The starting design was a 66-residue minibinder, modelled with one strand lying alongside a strand of its target, S-adenosylmethionine decarboxylase proenzyme from unclassified Eubacteriales.

Target sequence: MKTEQLGRHILVEYYNCNEDILNNHKLIEELMVKAAKKANATVVESVFHLFNPYGVSGAVVISESHLTIHTWPEYGYASVDLFTCGEKVNPWVAFDFLLEGLKAEKSESTEIARGMVDKIRRFSNKDLGKITFKPEEDIA

Starting binder: RKGRVFAQFTDGNTTKSYQTAKRAENEAEARRIMLEMLEEDADDELPRRLLERLEAGDGEIIFEEV

Modelled complex:
């Protein structure tokens, strides 16, 4: 029984980052794409935007869902979230790479289990596990 | 065994973790780093909660090598 949840959603706070890095949307895109690849995610596409006067928002679409970032260079702060499915992706590889790439002094993270299978089954109008949960037991 | 995820604990479907730019090579070093950070900011709720949970045996020290 490996599938208790459909995905992992991890929110990361990066503190005391380098302000020039946080305001460089081309470098931020490079760091985010590399972080995804190092974590064994498959990058599909990405989009990054530099705001006036400061700040970057961007997203990397991965086959396993996404990796996003929002930066506040004026506060040395970046918020990152990673949503991933399955066990292929190692999120801590990505977050450690970003910690160093952003020059952050510390980070805090919150992981939330998403798509809890028991609730999906309980609230579904379908039998989601027919083959798995319907053994061939005949009533004689 | 070096890394940056020093401690984490789980409540239901939510897990909280704490990391710094400083790397720890063992559990004793990780605890010392967290205590030092708390001396700098005693109101930092996450490291405080993590240390309390570790003392109670309701958390773990993890080193994620990359």
């Amino acid at each position: 029984m490996k599938t208790e949840q459909l995905g992992r959603h991890i929110l990361v706070e990066y503190y005391n980052c380098n302000e020039d890095i946080l305001n460089n949307h081309k470098l931020i895109e490079e760091l985010m794409v590399k972080a995804a690849k190092k974590a064994n995610a498959t990058v599909v596409e990405s989009v990054f935007h530099l705001f006036n006067p400061y700040g970057v928002s961007g997203a990397v679409v991965i086959s396993e869902s996404h990796l996003t970032i929002h930066t506040w260079p004026e506060y040395g702060y970046a918020s990152v979230d990673l949503f991933t499915c399955g066990e292929k992706v190692n999120p801590w590889v990505a977050f450690d790479f970003l910690l160093e790439g952003l020059k952050a002094e510390k980070s805090e993270s919150t992981e939330i289990a998403r798509g809890m299978v028991d609730k999906i089954r309980r609230f579904s109008n379908k039998d989601l596990g027919k083959i798995t949960f319907k053994p061939e037991e005949d009533i004689a | 065994r070096k890394g940056r995820v020093f401690a984490q604990f789980t409540d239901g479907n939510t897990t909280k973790s704490y990391q710094t730019a400083k790397r720890a090579e063992n559990e004793a070093e990780a605890r010392r780093i967290m205590l030092e950070m708390l001396e700098e900011d005693a109101d930092d709720e996450l490291p405080r909660r993590l240390l309390e949970r570790l003392e109670a045996g309701d958390g773990e020290i993890i080193f994620e090598e990359v």

Nothing here was measured in an experiment: structures and binding effects alike were computed predictions.

Binder residues Asn13, Thr15, Ser17, Gln19 and Ala21 formed a ladder of backbone hydrogen bonds with target Ala113, Glu111, Ser109, Ser107 and Glu105, respectively. Beside it, binder Arg4 and Arg23 reached a target helix.

## Mutant 1

We began with p.Arg4Phe + p.Thr14Ile. Binder Arg4 lay against target Asp96 and Leu99 and formed a salt bridge with Glu100; binder Thr14 only grazed the target strand. With these edits, predicted affinity fell sharply. No reliable bound structure emerged, leaving the cause open.

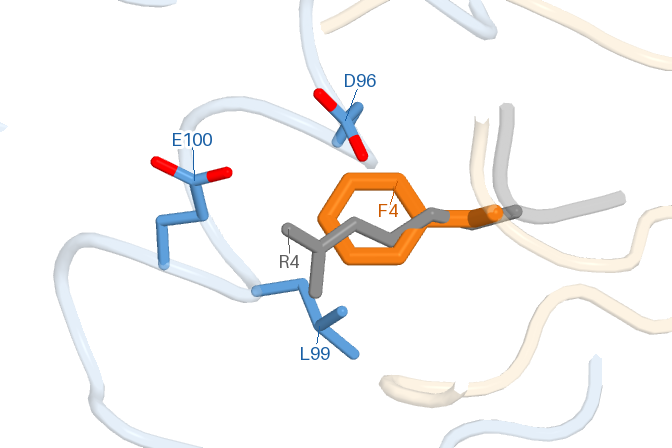
Binder p.Arg4Phe overlaid on the earlier pose, with the old side chain gray, the new orange, and target Asp96, Leu99 and Glu100 blue. Only one of the repeated predictions is pictured each time, with dashes for its possible hydrogen bonds; the text follows the consensus of the predictions, so the two can differ.

## Mutant 2

Next came p.Gln19Leu + p.Glu64Lys. Binder Gln19 paired with target Ser107, while binder Glu64 brushed target Asn90 and Trp92. What the pair did to predicted binding was weaken it greatly. The binder could not be placed with confidence, and either edit might have been responsible.

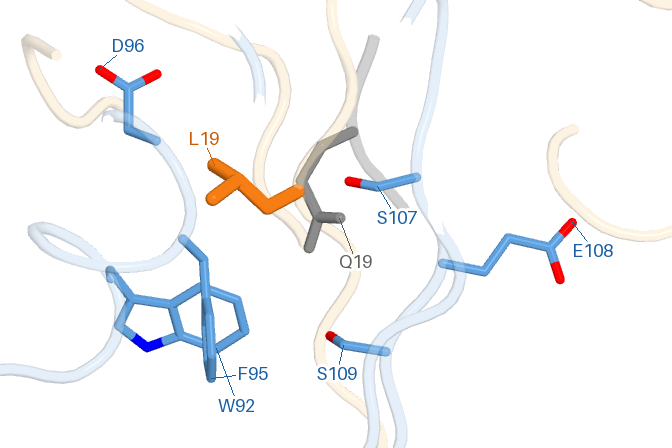
Binder p.Gln19Leu overlaid on the earlier pose, near target Trp92, Asp96 and Ser107.

## Mutant 3

In p.Lys16Arg + p.Arg23Gln, the old lysine hydrogen-bonded to target Thr110 and the old arginine bridged to target Glu100. Affinity was estimated to be close to that of the starting design, which was kept. Binder Arg16 preserved the hydrogen bond and added packing, while Gln23 scarcely reached target Glu100. That salt bridge was perhaps dispensable, or its loss was offset.

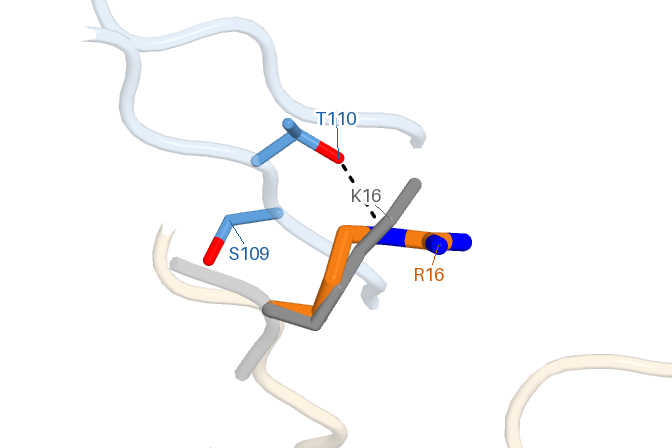
Binder p.Lys16Arg beside target Ser109 and Thr110.

## Mutant 4

The edits p.Thr15Arg + p.Ser17Gln changed the ladder's rungs opposite target Glu111 and Ser109. The computed verdict was strongly unfavorable, with no dependable pose. Although those bonds belonged to the backbone, longer side chains may have fitted the pairing poorly.

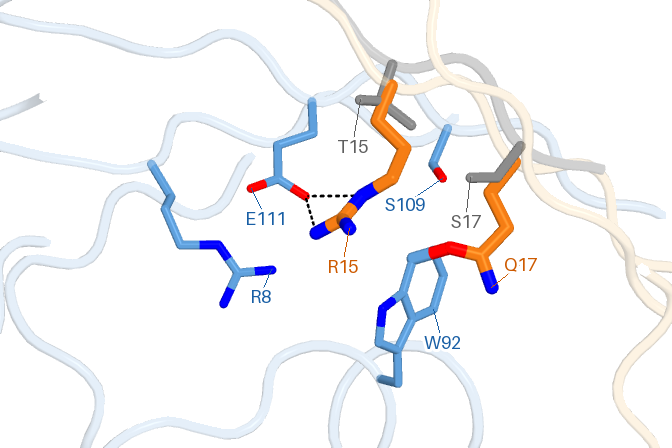
Binder p.Thr15Arg + p.Ser17Gln with target Arg8, Trp92, Ser109 and Glu111.

## Mutant 5

With p.Arg4Asn + p.Thr15Gln, the binder gave up the arginine on the target helix and the threonine opposite target Glu111. It was predicted to underperform the starting design badly, and its placement was uncertain. Losing threonine, whose branched side chain favors strands, may have contributed.

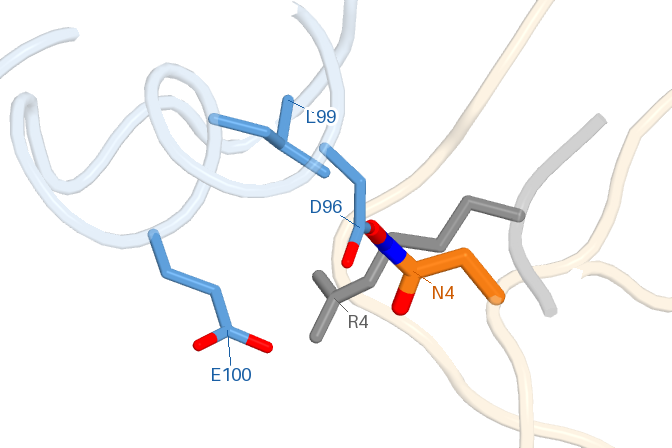
Binder p.Arg4Asn near target Asp96, Leu99 and Glu100.

## Mutant 6

Then came p.Arg4Phe + p.Arg53Tyr. Binder Arg4 bridged to target Glu100, whereas Arg53, in the binder's second helix, had no lasting target contact. Through these edits, predicted affinity rose sharply, and both were carried forward.

Binder Phe4 rested on target Trp92 and Asp96, and binder Phe6, Ser17 and Gln19 also gained packing against that tryptophan. Burying its broad ring plausibly drove the gain. Binder Tyr53 made no steady contact, though an indirect contribution remained possible. Phe4 had also appeared in the first mutant, so its accompanying edit evidently mattered.

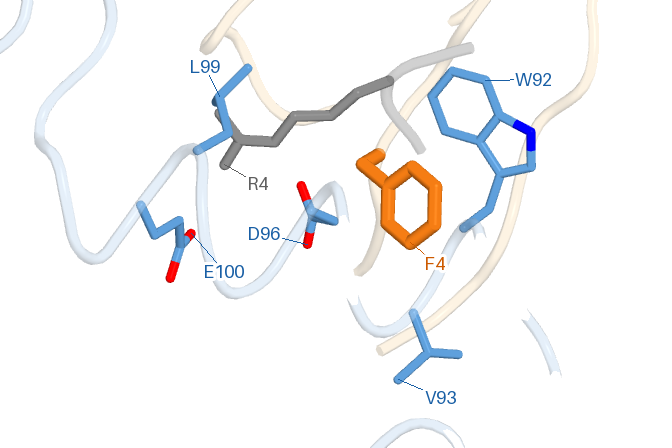
Binder p.Arg4Phe with target Trp92, Val93, Asp96, Leu99 and Glu100.

## Mutant 7

The pair p.Phe4Asn + p.Ser17Tyr replaced two binder residues touching target Trp92. Its predicted effect was to weaken binding greatly. Binder Asn4 hydrogen-bonded to target Asp96 but left Trp92; binder Tyr17 kept serine's contacts and added a hydrogen bond to target Glu111. Binder Gln19 also slipped off the tryptophan, suggesting that new polar bonds could not replace the lost packing.

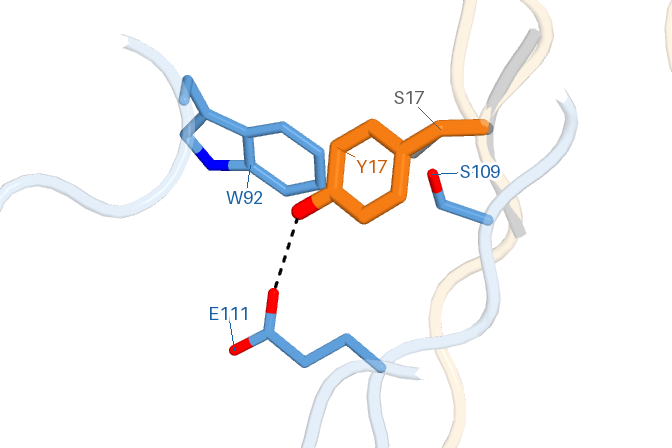
Binder p.Ser17Tyr with target Trp92, Ser109 and Glu111.

## Mutant 8

In p.Phe6Glu + p.Leu46Glu, the outgoing residues lay against target Trp92 and Glu108, respectively. Affinity was estimated to be far below that of the best design so far. No trustworthy pose emerged, but extra negative charge probably suited this acidic surface poorly.

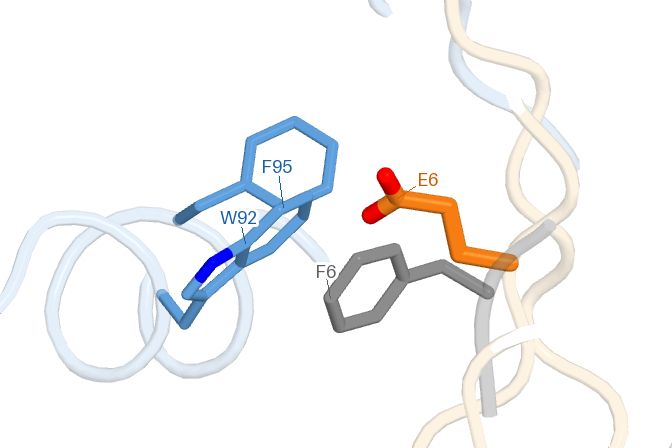
Binder p.Phe6Glu near target Trp92 and Phe95.

## Mutant 9

The edits p.Asn13Ser + p.Thr20His involved residues now only skimming the target, near its Ala113 and Lys106, respectively. The predicted verdict was heavily unfavorable, and the binder found no convincing position. Such light contacts did not explain the loss.

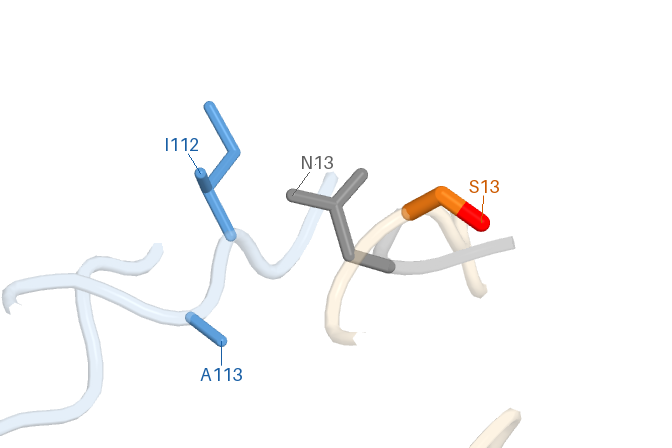
Binder p.Asn13Ser beside target Ile112 and Ala113.

## Mutant 10

Before p.Arg23Tyr + p.Pro47Arg, binder Arg23 bridged target Asp96 and Glu100, and binder Pro47 grazed target Glu108. The mutant was predicted to underperform the best design so far. Binder Tyr23 hydrogen-bonded to target Asp96, while binder Arg47 paired with target Glu108 but approached the positive Lys106, which lost its salt bridge to binder Asp41. The rearranged charges may have cost more than they gained.

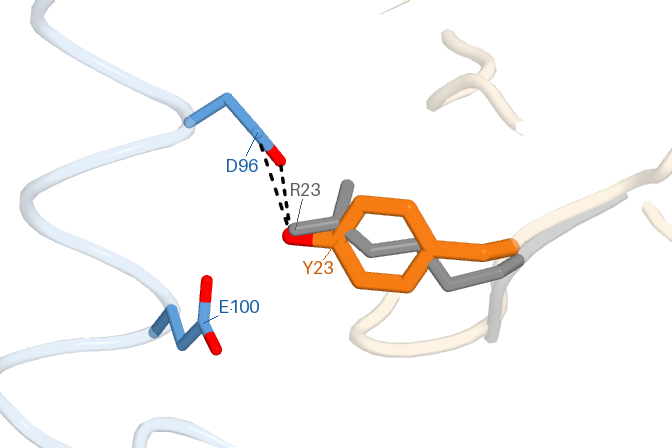
Binder p.Arg23Tyr with target Asp96 and Glu100.

## Mutant 11

Next, p.Phe6Trp + p.Thr15His enlarged a ring touching target Trp92 and altered the rung opposite target Glu111. With the binder so modified, computed affinity dropped steeply. Without a reliable pose, crowding and poorer strand pairing both remained possible causes.

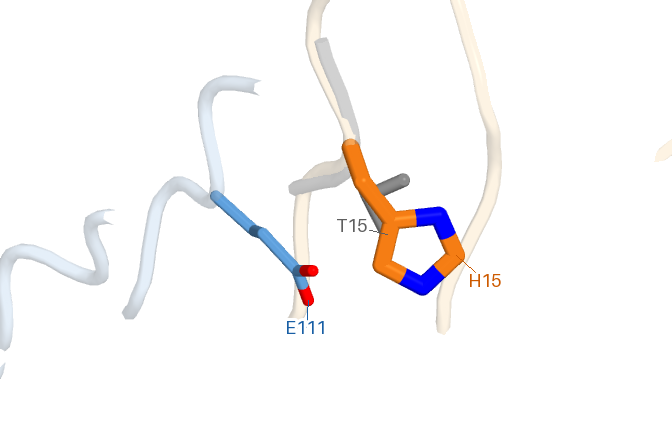
Binder p.Thr15His beside target Glu111.

## Mutant 12

In p.Lys16Ile + p.Thr20Leu, the lysine had hydrogen-bonded to target Thr110, and the threonine had brushed target Leu99, Glu105 and Lys106. What these edits did was weaken predicted binding severely, leaving no credible placement. Greasy side chains may have suited this largely polar strand poorly.

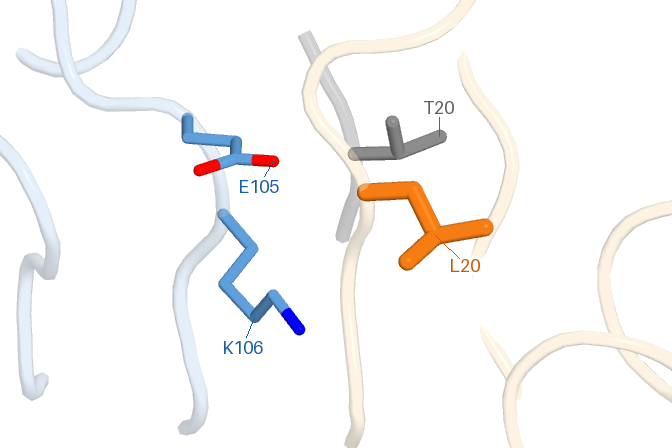
Binder p.Thr20Leu near target Glu105 and Lys106.

## Mutant 13

The pair p.Asn13Val + p.Glu64Tyr replaced residues in faint contact with target Ala113 and Asn90, respectively. Estimated affinity was lower than that of the best design so far. Binder Val13 stayed peripheral, while Tyr64 hydrogen-bonded to target Asn90 and leaned on Val93. However, binder Gln19 lost its packing against target Trp92, possibly the more valuable contact.

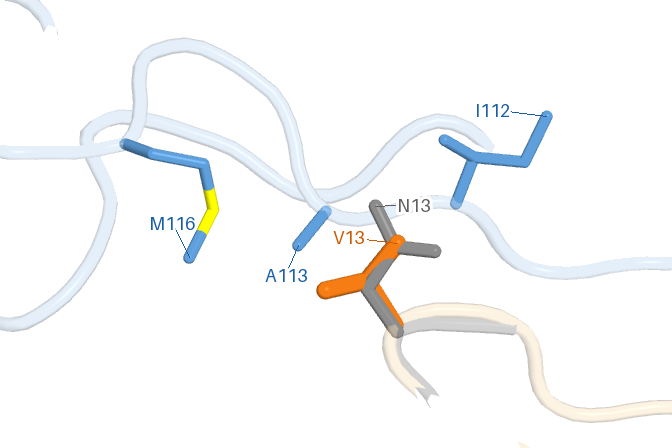
Binder p.Asn13Val with target Ile112, Ala113 and Met116.

## Mutant 14

With p.Phe4Leu + p.Lys16Asn, the binder exchanged its ring on target Trp92 and Asp96 and its lysine bonded to target Thr110. The modelled verdict was strongly unfavorable, with no secure pose. Leucine may have been a poor substitute for a flat ring, although shortening the lysine could also have mattered.

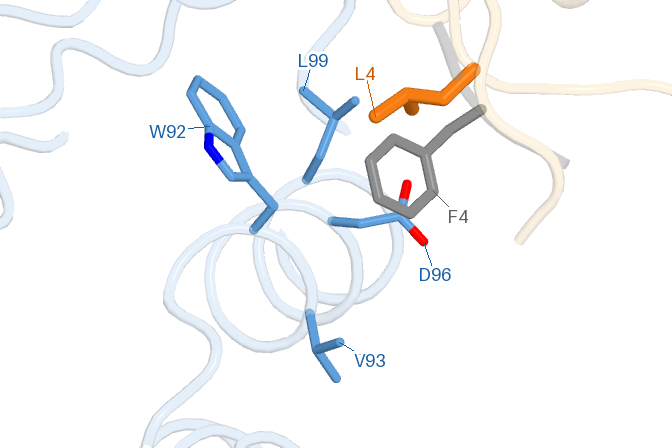
Binder p.Phe4Leu near target Trp92, Val93, Asp96 and Leu99.

## Mutant 15

In p.Phe6Tyr + p.Asp41Glu, the phenylalanine had touched target Trp92, and the aspartate had bridged to target Lys106. This binder was predicted to outbind the best design so far, and both edits were carried forward.

Both contacts survived, while binder Lys16 and Tyr18 gained packing against target Thr110 and Lys106, respectively. Retaining ring and charge while extending their reach may have let the strands settle together, though neither edit was tested alone.

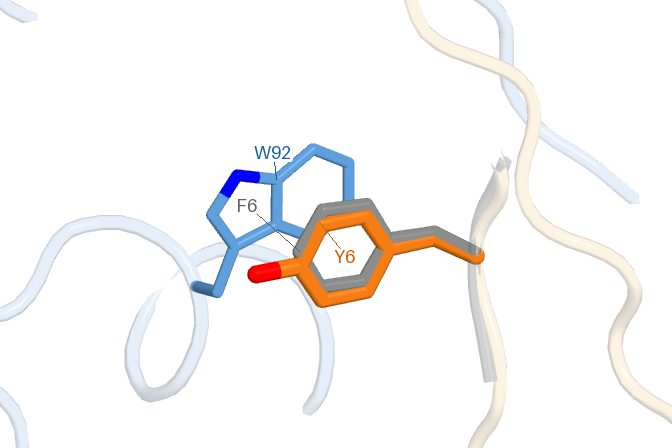
Binder p.Phe6Tyr beside target Trp92.

## Mutant 16

Then came p.Gln19Met + p.Leu46Ser. Binder Gln19 touched target Trp92 and Leu99 and hydrogen-bonded to Asp96; binder Leu46 rested on target Glu108. Through these edits, predicted affinity fell sharply. Binder Met19 packed more widely but lacked that hydrogen bond, and Ser46 hardly reached the target. Either loss could have outweighed the added packing.

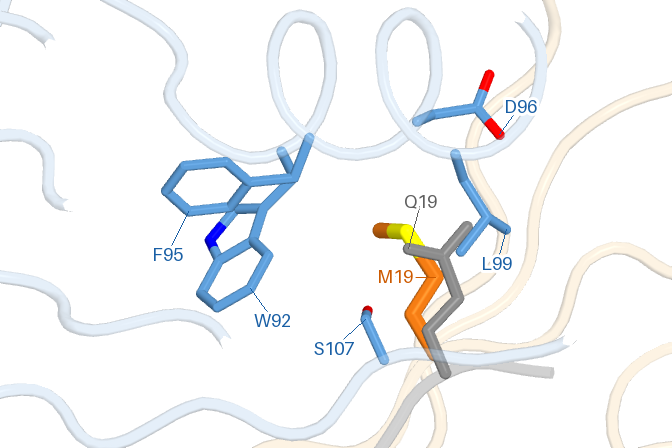
Binder p.Gln19Met with target Trp92, Phe95, Asp96, Leu99 and Ser107.

## Mutant 17

The edits p.Phe4Tyr + p.Arg23Gly changed a ring on target Trp92 and the arginine bridging target Asp96 and Glu100. What they did to predicted binding was leave it about the same, and neither was kept. Binder Tyr4 preserved the ring's contacts, while Gly23 had no steady ones, again suggesting that salt bridges from this loop were dispensable.

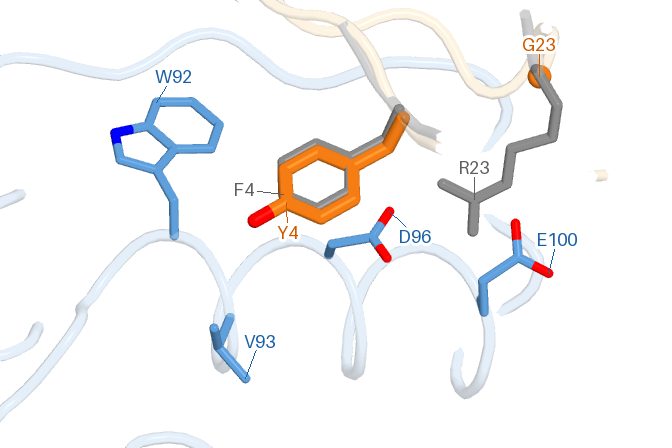
Binder p.Phe4Tyr + p.Arg23Gly with target Trp92, Val93, Asp96 and Glu100.

## Mutant 18

In p.Phe4Arg + p.Ser17Tyr, both outgoing residues touched target Trp92. Affinity was estimated to be far lower than that of the best design so far. Binder Arg4 bridged to target Asp96 but missed Trp92, and binder Tyr17 again hydrogen-bonded to target Glu111. Lost aromatic packing was a likely cause, although the bulky Tyr17 was never tested separately.

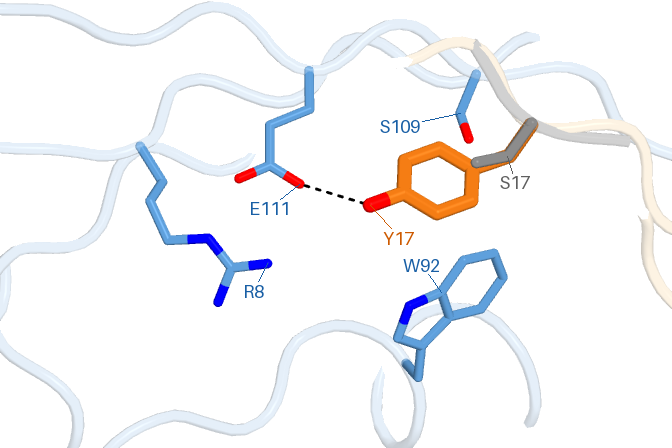
Binder p.Ser17Tyr with target Arg8, Trp92, Ser109 and Glu111.

## The resulting design

The best design overall was mutant 15, carrying p.Arg4Phe + p.Phe6Tyr + p.Asp41Glu + p.Arg53Tyr. It had a confidently modelled interface and was predicted to bind far better than the start.

Final binder: RKGFVYAQFTDGNTTKSYQTAKRAENEAEARRIMLEMLEEEADDELPRRLLEYLEAGDGEIIFEEV

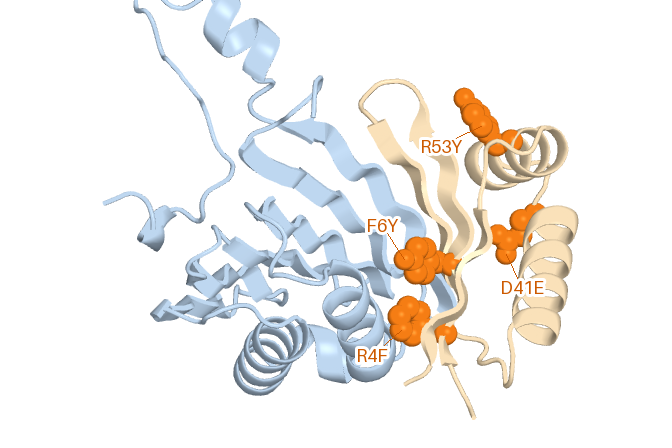
The whole final complex, with the target pale blue, the binder pale orange, and side chains differing from the start as orange spheres.

So what did this target want? Edits always came in pairs, making each lesson an inference, but the predictions favored a binder strand paired along target Glu105 to Ala113, with a cluster around target Trp92. That cluster used phenylalanine or tyrosine at binder positions 4 and 6, a small serine at 17, and glutamine at 19, which also hydrogen-bonded to target Asp96. Supporting it were lysine or arginine at binder position 16 for target Thr110, an acid at 41 for target Lys106, and leucine at 46 for target Glu108. Binder position 23 appeared less demanding.

The predictions argued against losing the ring at binder position 4, enlarging binder Thr15 or Ser17, adding like charges near the target's own, or buying peripheral contacts at the expense of packing around target Trp92.